User: The target is thioredoxin from Roseimicrobium.

Target sequence: MITITDANFEAEVSDSSLPVIVDVWGDHCGSCRAMEPVLKQIATEREGQLKLCKLNLYDAPATGLRFNIRALPTFLFFKEGELVGRHSGTISKDGLLRVGGLL

Starting nanobody, numbered sequentially: QVQLVESGGGLVQAGGSLRLSCAASGFTFGIYIMRWYRQAPGKEREWVAAIVSRGDGTYYADSVKGRFTISRDNAKNTVYLQMNSLKPEDTAVYYCNVLQLGRGDYLEDYWGQGTQVTVSA

Predicted complex (target, then binder):
């Protein structure tokens, strides 16, 4: 998984040729930690098919404002640089992929 | 319990300077974005500046760029706002803010009580 910030968001997400899942997380977030195994499994199973990025909201105020992040974790789904889906909170692996149109 | 206490406000002539401080307690200060907002009489509260946890990323509203500088001292759990070249339109109550994860995984804003800044001609 790729760590992103406000500084590299465009290069890693907007300019990606692959579909992108952005995990917006923050410190002291139990639900964020609960989703780590799910994201790791997706990263392994979908290697080369999609890009998983992590963005710490507390280090990314411009991105947080841009996408109006109000809950953690929040998952943002991009295709060809466009936001095509989002989900906040815990969810199953298949549920997360379904939100992003990746099943 | 999150507490934010602003200080350093006062009356100053246009063109002058003030330095605001915000003492923080009740949370792990060094991992959160710290922000300044202000509210002028009869107006909505507006964002002024933000600083990321490491202190090396700073962000400013267009109305204050080049005049205001946000900084933090993580050893003292304190965030600062240096305000230079003050204008009458900077007159407002200035609030320190932190955004933290609250109940149900929703983000919540925590506010100080504010410090009054008055800029006279």
């Amino acid at each position: 998984m790729i760590t992103i910030t406000d500084a590299n968001f465009e290069a890693e997400v907007s300019d990606s040729s692959l579909p992108v899942i952005v995990d917006v997380w923050g410190d002291h977030c139990g639900s964020c930690r609960a989703m780590e195994p799910v994201l790791k499994q997706i990263a392994t199973e979908r290697e080369g098919q999609l890009k998983l990025c992590k963005l710490n909201l507390y280090d990314a105020p411009a991105t947080g404002l841009r996408f109006n992040i109000r809950a953690l974790p929040t998952f943002l789904f991009f295709k060809e640089g466009e936001l095509v889906g989002r989900h906040s909170g815990t969810i199953s692996k298949d549920g997360l992929l379904r939100v992003g149109g990746l099943l | 319990q999150v507490q934010l206490v602003e200080s350093g406000g006062g009356l100053v002539q246009a063109g002058g300077s003030l330095r605001l401080s915000c003492a923080a307690s009740g949370f792990t200060f060094g991992i959160y974005i710290m922000r300044w907002y202000r509210q002028a009489p009869g107006k909505e509260r507006e964002w002024v500046a933000a600083i990321v946890s490491r202190g090396d990323g700073t962000y400013y509203a267009d109305s204050v760029k080049g005049r205001f500088t946000i900084s933090r001292d993580n050893a003292k759990n304190t965030v600062y706002l240096q305000m230079n070249s003050l204008k009458p339109e900077d007159t407002a109550v200035y609030y320190c803010n932190v955004l933290q994860l609250g109940r149900g995984d929703y983000l919540e804003d925590y506010w100080g009580q504010g410090t009054q800044v008055t800029v006279s001609a």

Advisor: All structures and outcomes here are computer predictions, with no laboratory measurement behind them.

User: The first trial changes the binder's Tyr32 to Val in CDR1, Arg54 to Trp in CDR2 and Asp105 to Glu in CDR3. On the target, Tyr32 rests against Tyr58, Arg54 grazes Asp59, and Asp105 hydrogen-bonds to Ser31 and, backbone to backbone, Leu72. What happens?

Advisor: The modelled interface deteriorates sharply. No reliable pose emerges, so contacts cannot show which change is responsible.

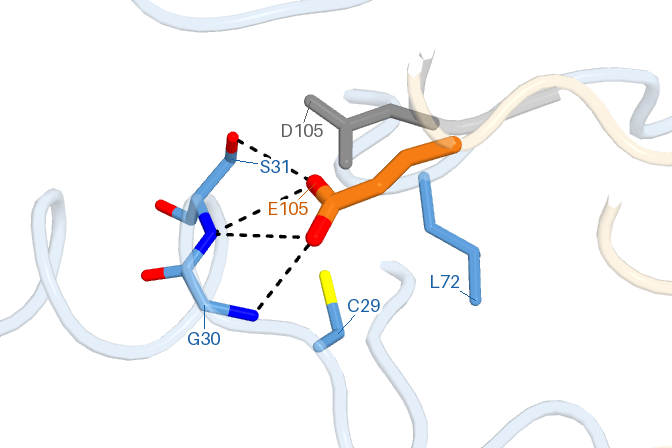
Asp105 to Glu near target Cys29, Gly30, Ser31 and Leu72, with the old side chain gray, the new orange and the target blue. Only one of the repeated predictions is pictured each time, with dashes for its possible hydrogen bonds; the discussion ignores those that don't recur across predictions.

User: Next come Ile31 to Thr in CDR1, with Leu99 to His and Tyr106 to Glu in CDR3. Ile31 lies against target Asp27 and His28, Leu99 brushes target Tyr58, and Tyr106 covers target Ala71.

Advisor: A predicted loss. All the new side chains merely skim the target. Losing the ring over Ala71 or making position 99 polar may contribute.

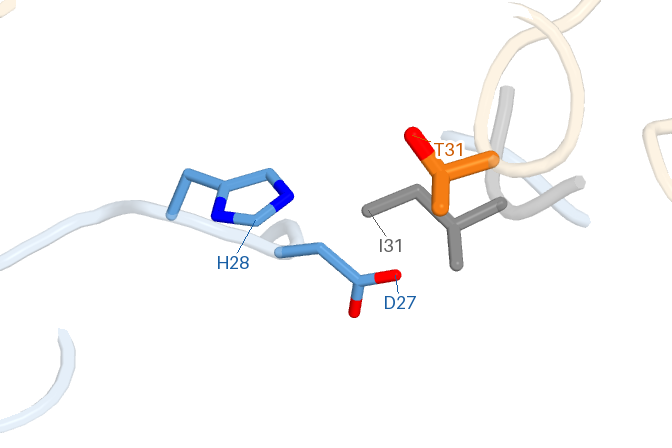
Ile31 to Thr beside target Asp27 and His28.

User: What about Ile31 to Thr with Leu99 to Phe, from the same starting contacts?

Advisor: The modelled interface improves, and this becomes the working design. Thr31 sits against target Asp27, Phe99 lightly touches target Leu57, Ile69 and Arg70, and binder Arg54 gains a salt bridge to Asp27. Phenylalanine may suit that largely hydrophobic patch, though neither change is isolated.

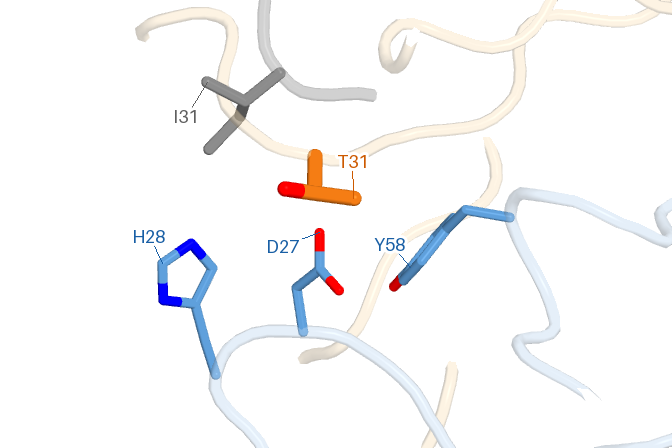
Ile31 to Thr near target Asp27, His28 and Tyr58, with the old binder superimposed on the new pose.

User: And Ile33 to Met in CDR1? The isoleucine contacts target Tyr58 and Pro61.

Advisor: A predicted gain, so Met33 joins the working design. It keeps the same partners, and its flexible chain perhaps fits their rings better. Binder Thr31 and Ser53 gain hydrogen bonds to target His28 and Asp59 respectively, and binder Tyr32 meets His28, although Arg54's salt bridge goes.

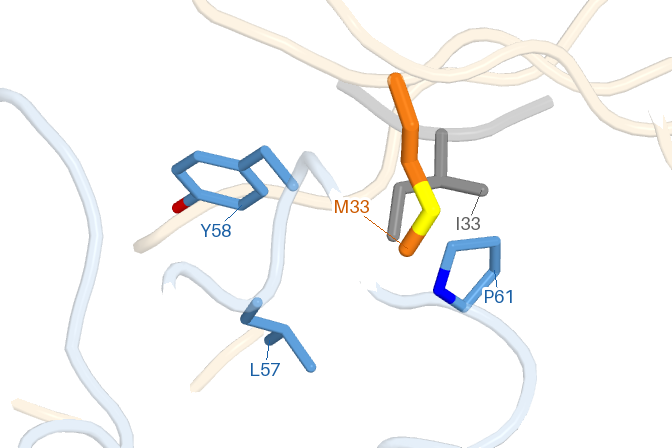
Ile33 to Met with target Leu57, Tyr58 and Pro61.

User: Now Gly104 to Asp and Tyr106 to Ile, in CDR3. Gly104 has no lasting contact, while Tyr106 covers target Ala71.

Advisor: The modelled interface deteriorates. Asp104 finds no partner, Ile106 only grazes target Arg70 and Ala71, and binder Thr31 loses its hydrogen bond to target His28. Despite new contacts elsewhere, reduced cover of Ala71 or a less flexible loop may be costly.

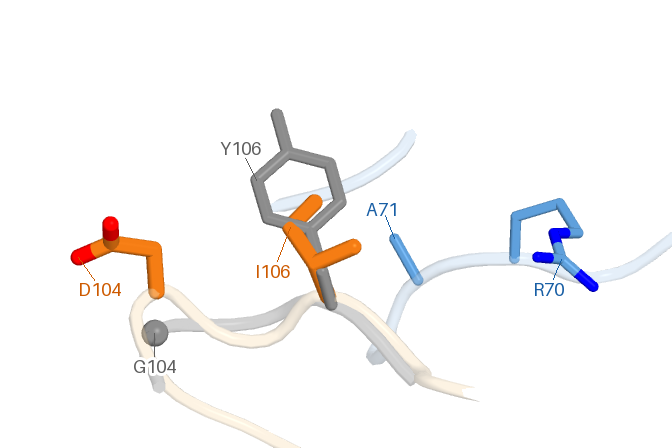
Tyr106 to Ile and Gly104 to Asp, with target Arg70 and Ala71.

User: How do Phe99 to Asp and Leu107 to Val fare? Phe99 brushes target Leu57, Tyr58 and Ile69. Leu107, in CDR3, nestles among target Leu57, Ile69, Arg70, Ala71 and Leu72, with a backbone hydrogen bond to Arg70.

Advisor: The predicted loss is large, leaving no dependable pose. Adding charge and shortening a side chain could both be harmful at this hydrophobic patch.

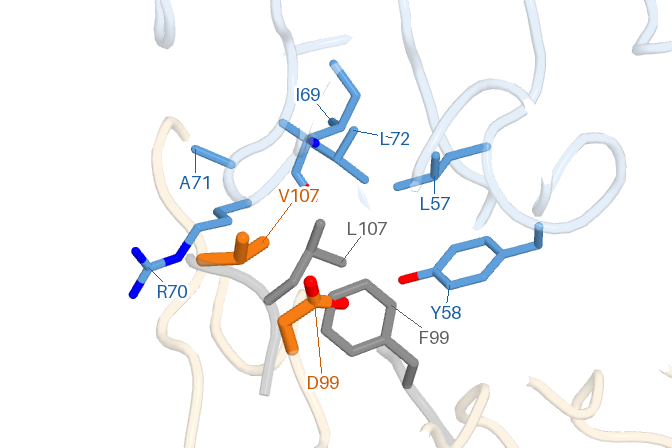
Leu107 to Val and Phe99 to Asp, with target Leu57, Tyr58 and Ile69 through Leu72.

User: Consider Met33 to Ile, Val52 to Ser in CDR2, and Phe99 to Gln. On the target, Met33 contacts Tyr58 and Pro61, Val52 contacts Asp59 and Pro61, and Phe99 skims Leu57, Tyr58 and Ile69.

Advisor: The modelled interface deteriorates badly. Ile33 keeps its partners but undoes an earlier gain, Ser52 loses Pro61, and Gln99 only brushes Tyr58. Weaker hydrophobic packing is a plausible cause.

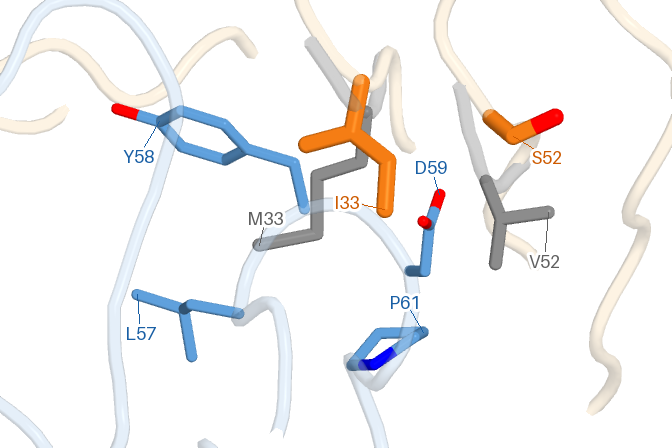
Met33 to Ile and Val52 to Ser, with target Leu57, Tyr58, Asp59 and Pro61.

User: What about Gln100 to Thr alone? This CDR3 glutamine just grazes target Tyr58.

Advisor: It brings a predicted loss. Thr100 forms a hydrogen bond to Tyr58, so the contacts leave the result unexplained.

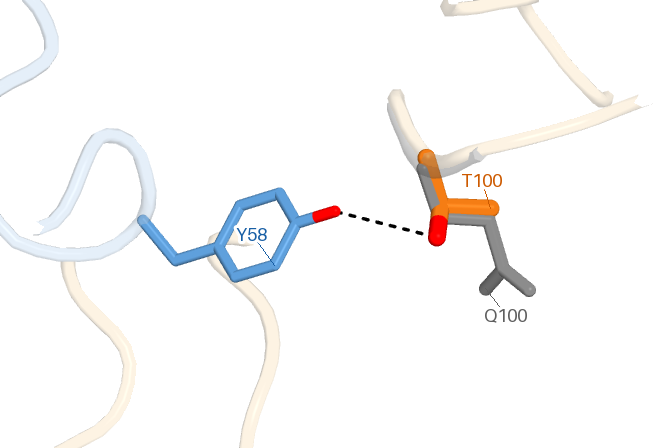
Gln100 to Thr beside target Tyr58.

User: Next are Ser53 to Lys in CDR2, with Gln100 to Asp and Leu101 to Tyr in CDR3. On the target, Ser53 hydrogen-bonds to Asp59 and Tyr58's backbone, Gln100 brushes Tyr58, and Leu101 fits against Cys29 and Leu72.

Advisor: A large predicted loss follows, with no trustworthy pose. Tyrosine may be too bulky for leucine's spot, but the other changes could equally be responsible.

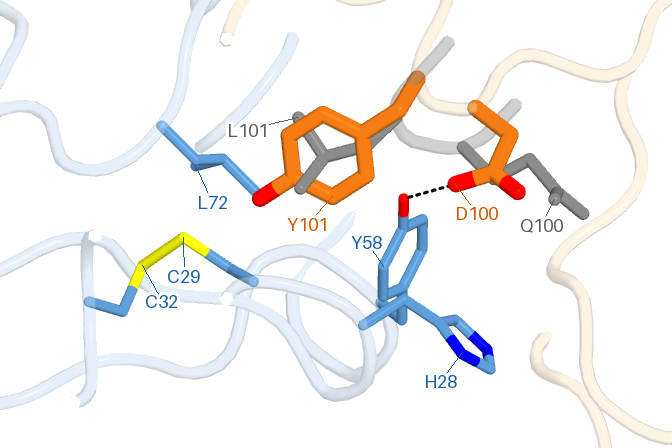
Leu101 to Tyr and Gln100 to Asp, with target His28, Cys29, Cys32, Tyr58 and Leu72.

User: And Leu107 to Ile? The leucine touches target Leu57 and Ile69 through Leu72.

Advisor: The modelled interface deteriorates. Ile107 keeps Ile69, Arg70, Ala71 and the backbone hydrogen bond, but loses Leu57 and Leu72, and contacts shift elsewhere. Branching nearer the backbone probably limits its reach, as it would for valine.

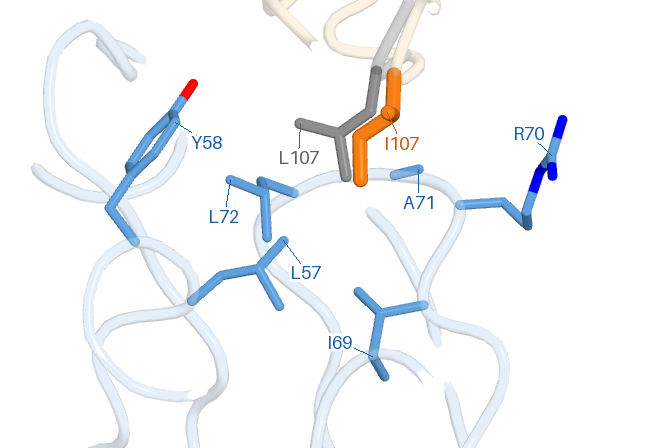
Leu107 to Ile among target Leu57, Tyr58 and Ile69 through Leu72.

User: What does Leu101 to Ala do, given the leucine's contact with target Cys29 and Leu72?

Advisor: This single change causes a large predicted loss. Ala101 makes a backbone hydrogen bond to target Tyr58 but reaches neither former partner, suggesting that filling this hydrophobic spot matters greatly.

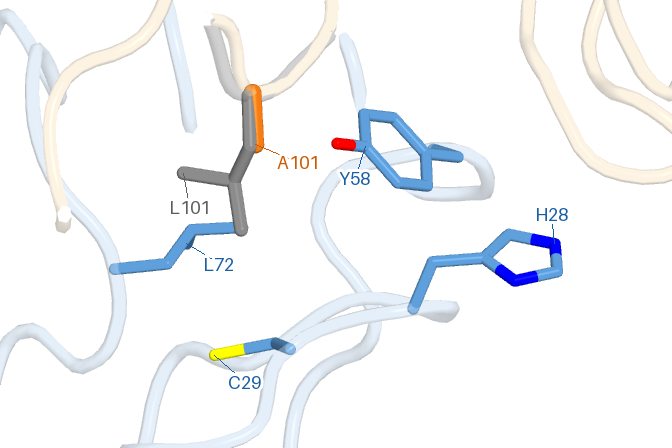
Leu101 to Ala with target His28, Cys29, Tyr58 and Leu72.

User: Now Phe99 to Tyr, Asp105 to Asn and Tyr106 to Phe. On the target, Phe99 skims Leu57, Tyr58 and Ile69, Asp105 hydrogen-bonds to Ser31 and Leu72, and Tyr106 covers Ala71.

Advisor: The modelled interface is essentially unchanged, and the working design stays. Tyr99 leans on Leu57 and hydrogen-bonds to Ile69's backbone, Asn105 preserves both bonds, and Phe106 only brushes Arg70 and Ala71. Charge at 105 seems dispensable, though opposing effects could cancel.

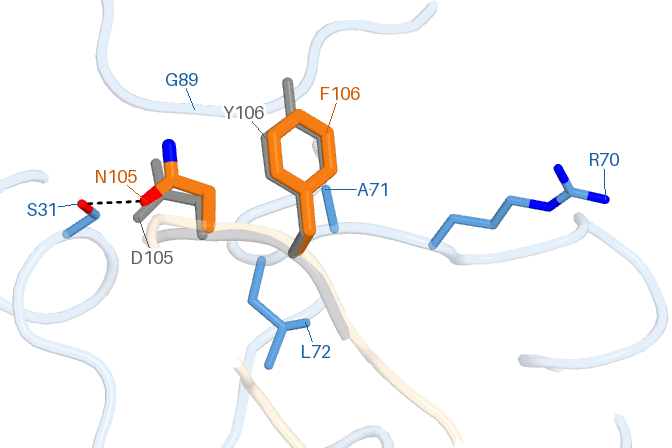
Asp105 to Asn and Tyr106 to Phe, with target Ser31, Arg70, Ala71, Leu72 and Gly89.

User: How about Phe99 to His, Gln100 to Phe and Tyr106 to Ile? Phe99 and Gln100 lightly touch the target around Tyr58, and Tyr106 covers its Ala71.

Advisor: The modelled interface deteriorates steeply. His99 settles against Tyr58, Phe100 has no stable contact, and Ile106 merely grazes Arg70 and Ala71. Binder Thr31 and Tyr32 also lose contacts, so CDR3 changes may be unsettling CDR1.

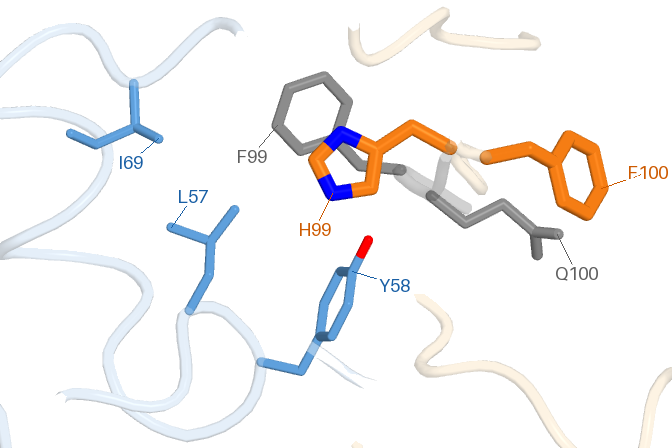
Phe99 to His and Gln100 to Phe, with target Leu57, Tyr58 and Ile69.

User: Next are Gly55 to Asp and Gly57 to Asn in CDR2, with Gln100 to Thr. Neither glycine has a lasting contact, and Gln100 brushes target Tyr58.

Advisor: A predicted gain, and all three enter the working design. Their own contacts don't explain it: Asp55 sits near the like-charged target Asp59, Asn57 has no steady partner, and Thr100, unfavorable alone, skims Tyr58. Binder Thr31 gains hydrogen bonds to target Asp27 and Tyr58, while binder Tyr32 and Val52 lose contacts. Replacing the glycines may reshape CDR2 and shift the pose.

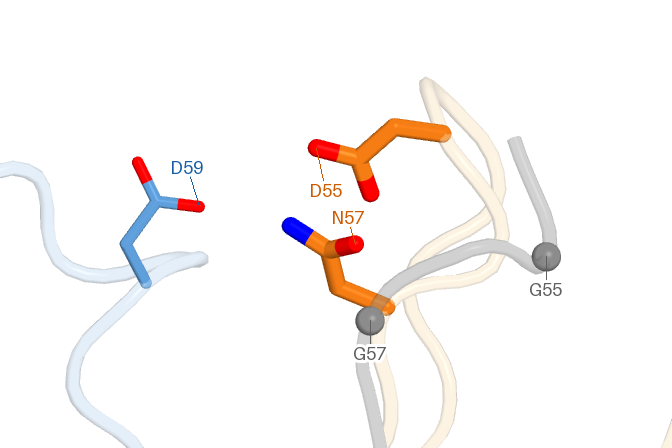
Gly55 to Asp and Gly57 to Asn, with target Asp59 and the old binder superimposed on the new pose.

User: And Thr31 to Glu with Tyr59 to Asn in CDR2? Thr31 hydrogen-bonds to target Asp27, His28 and Tyr58, while binder Tyr59 rests against target Asp59 and Pro61.

Advisor: The predicted loss is large. Glu31 forfeits those bonds and puts negative charge beside Asp27. Asn59 keeps Pro61 and hydrogen-bonds to target Asp6, but binder Trp47, Arg54 and Phe99 lose packing. Repulsion and the missing ring may both contribute.

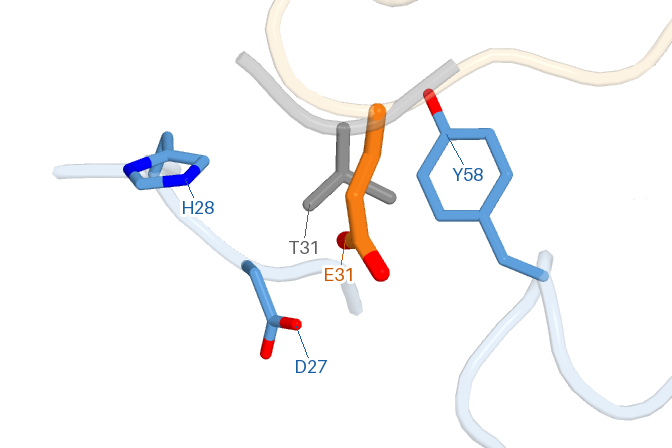
Thr31 to Glu with target Asp27, His28 and Tyr58.

User: What about Tyr32 to Asn, Phe99 to Ala and Leu101 to Ile? On the target, Tyr32 now grazes Tyr58, Phe99 contacts Leu57, and Leu101 meets Cys29 and Leu72, its backbone hydrogen-bonding to Tyr58.

Advisor: The modelled interface deteriorates severely, and no credible pose remains. Removing two rings while reshaping position 101 probably sacrifices too much packing.

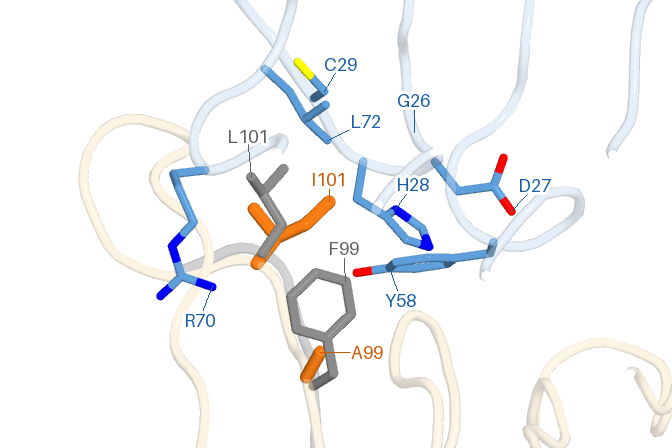
Leu101 to Ile and Phe99 to Ala, with target Gly26 through Cys29, Tyr58, Arg70 and Leu72.

User: Which design comes out best, and what does this target want?

Advisor: The best carries Thr31, Met33, Asp55, Asn57, Phe99 and Thr100. Its modelled interface is confident and a large improvement on the start.

Final sequence: QVQLVESGGGLVQAGGSLRLSCAASGFTFGTYMMRWYRQAPGKEREWVAAIVSRDDNTYYADSVKGRFTISRDNAKNTVYLQMNSLKPEDTAVYYCNVFTLGRGDYLEDYWGQGTQVTVSA

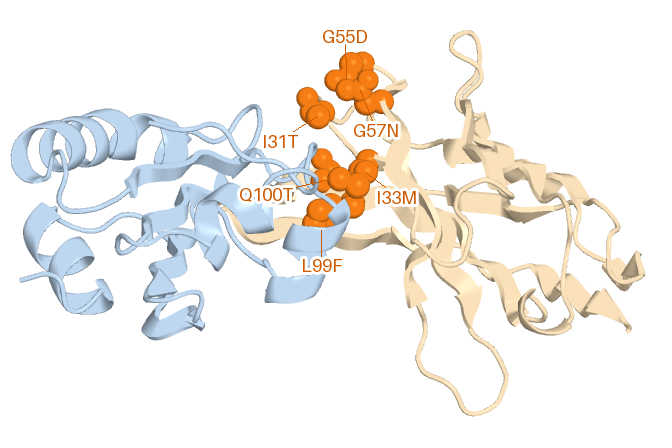
The whole final complex, with the target pale blue, the binder pale orange and side chains differing from the start as orange spheres.

The predictions favor leucine at binder positions 101 and 107, the first against target Cys29 and Leu72, the second spanning target Leu57 and Ile69 through Leu72. They also favor Met33 against target Tyr58 and Pro61, with the binder's framework Trp47, Ala50 and Tyr59 surrounding that proline.

With less certainty, since these changes come in groups, they favor phenylalanine or tyrosine at 99, tyrosine at 106, a small hydrogen-bonding threonine at 31, and aspartate or asparagine at 105 facing target Ser31. In the final model, binder Arg54 forms salt bridges with target Asp27 and Asp59, and binder Asp109 with target Arg70.

The predictions argue most directly against shrinking Leu101 or swapping Leu107 for isoleucine. Negative charge at 31 and small or polar replacements for the ring at 99 also look best avoided, as they appear only in designs with predicted losses.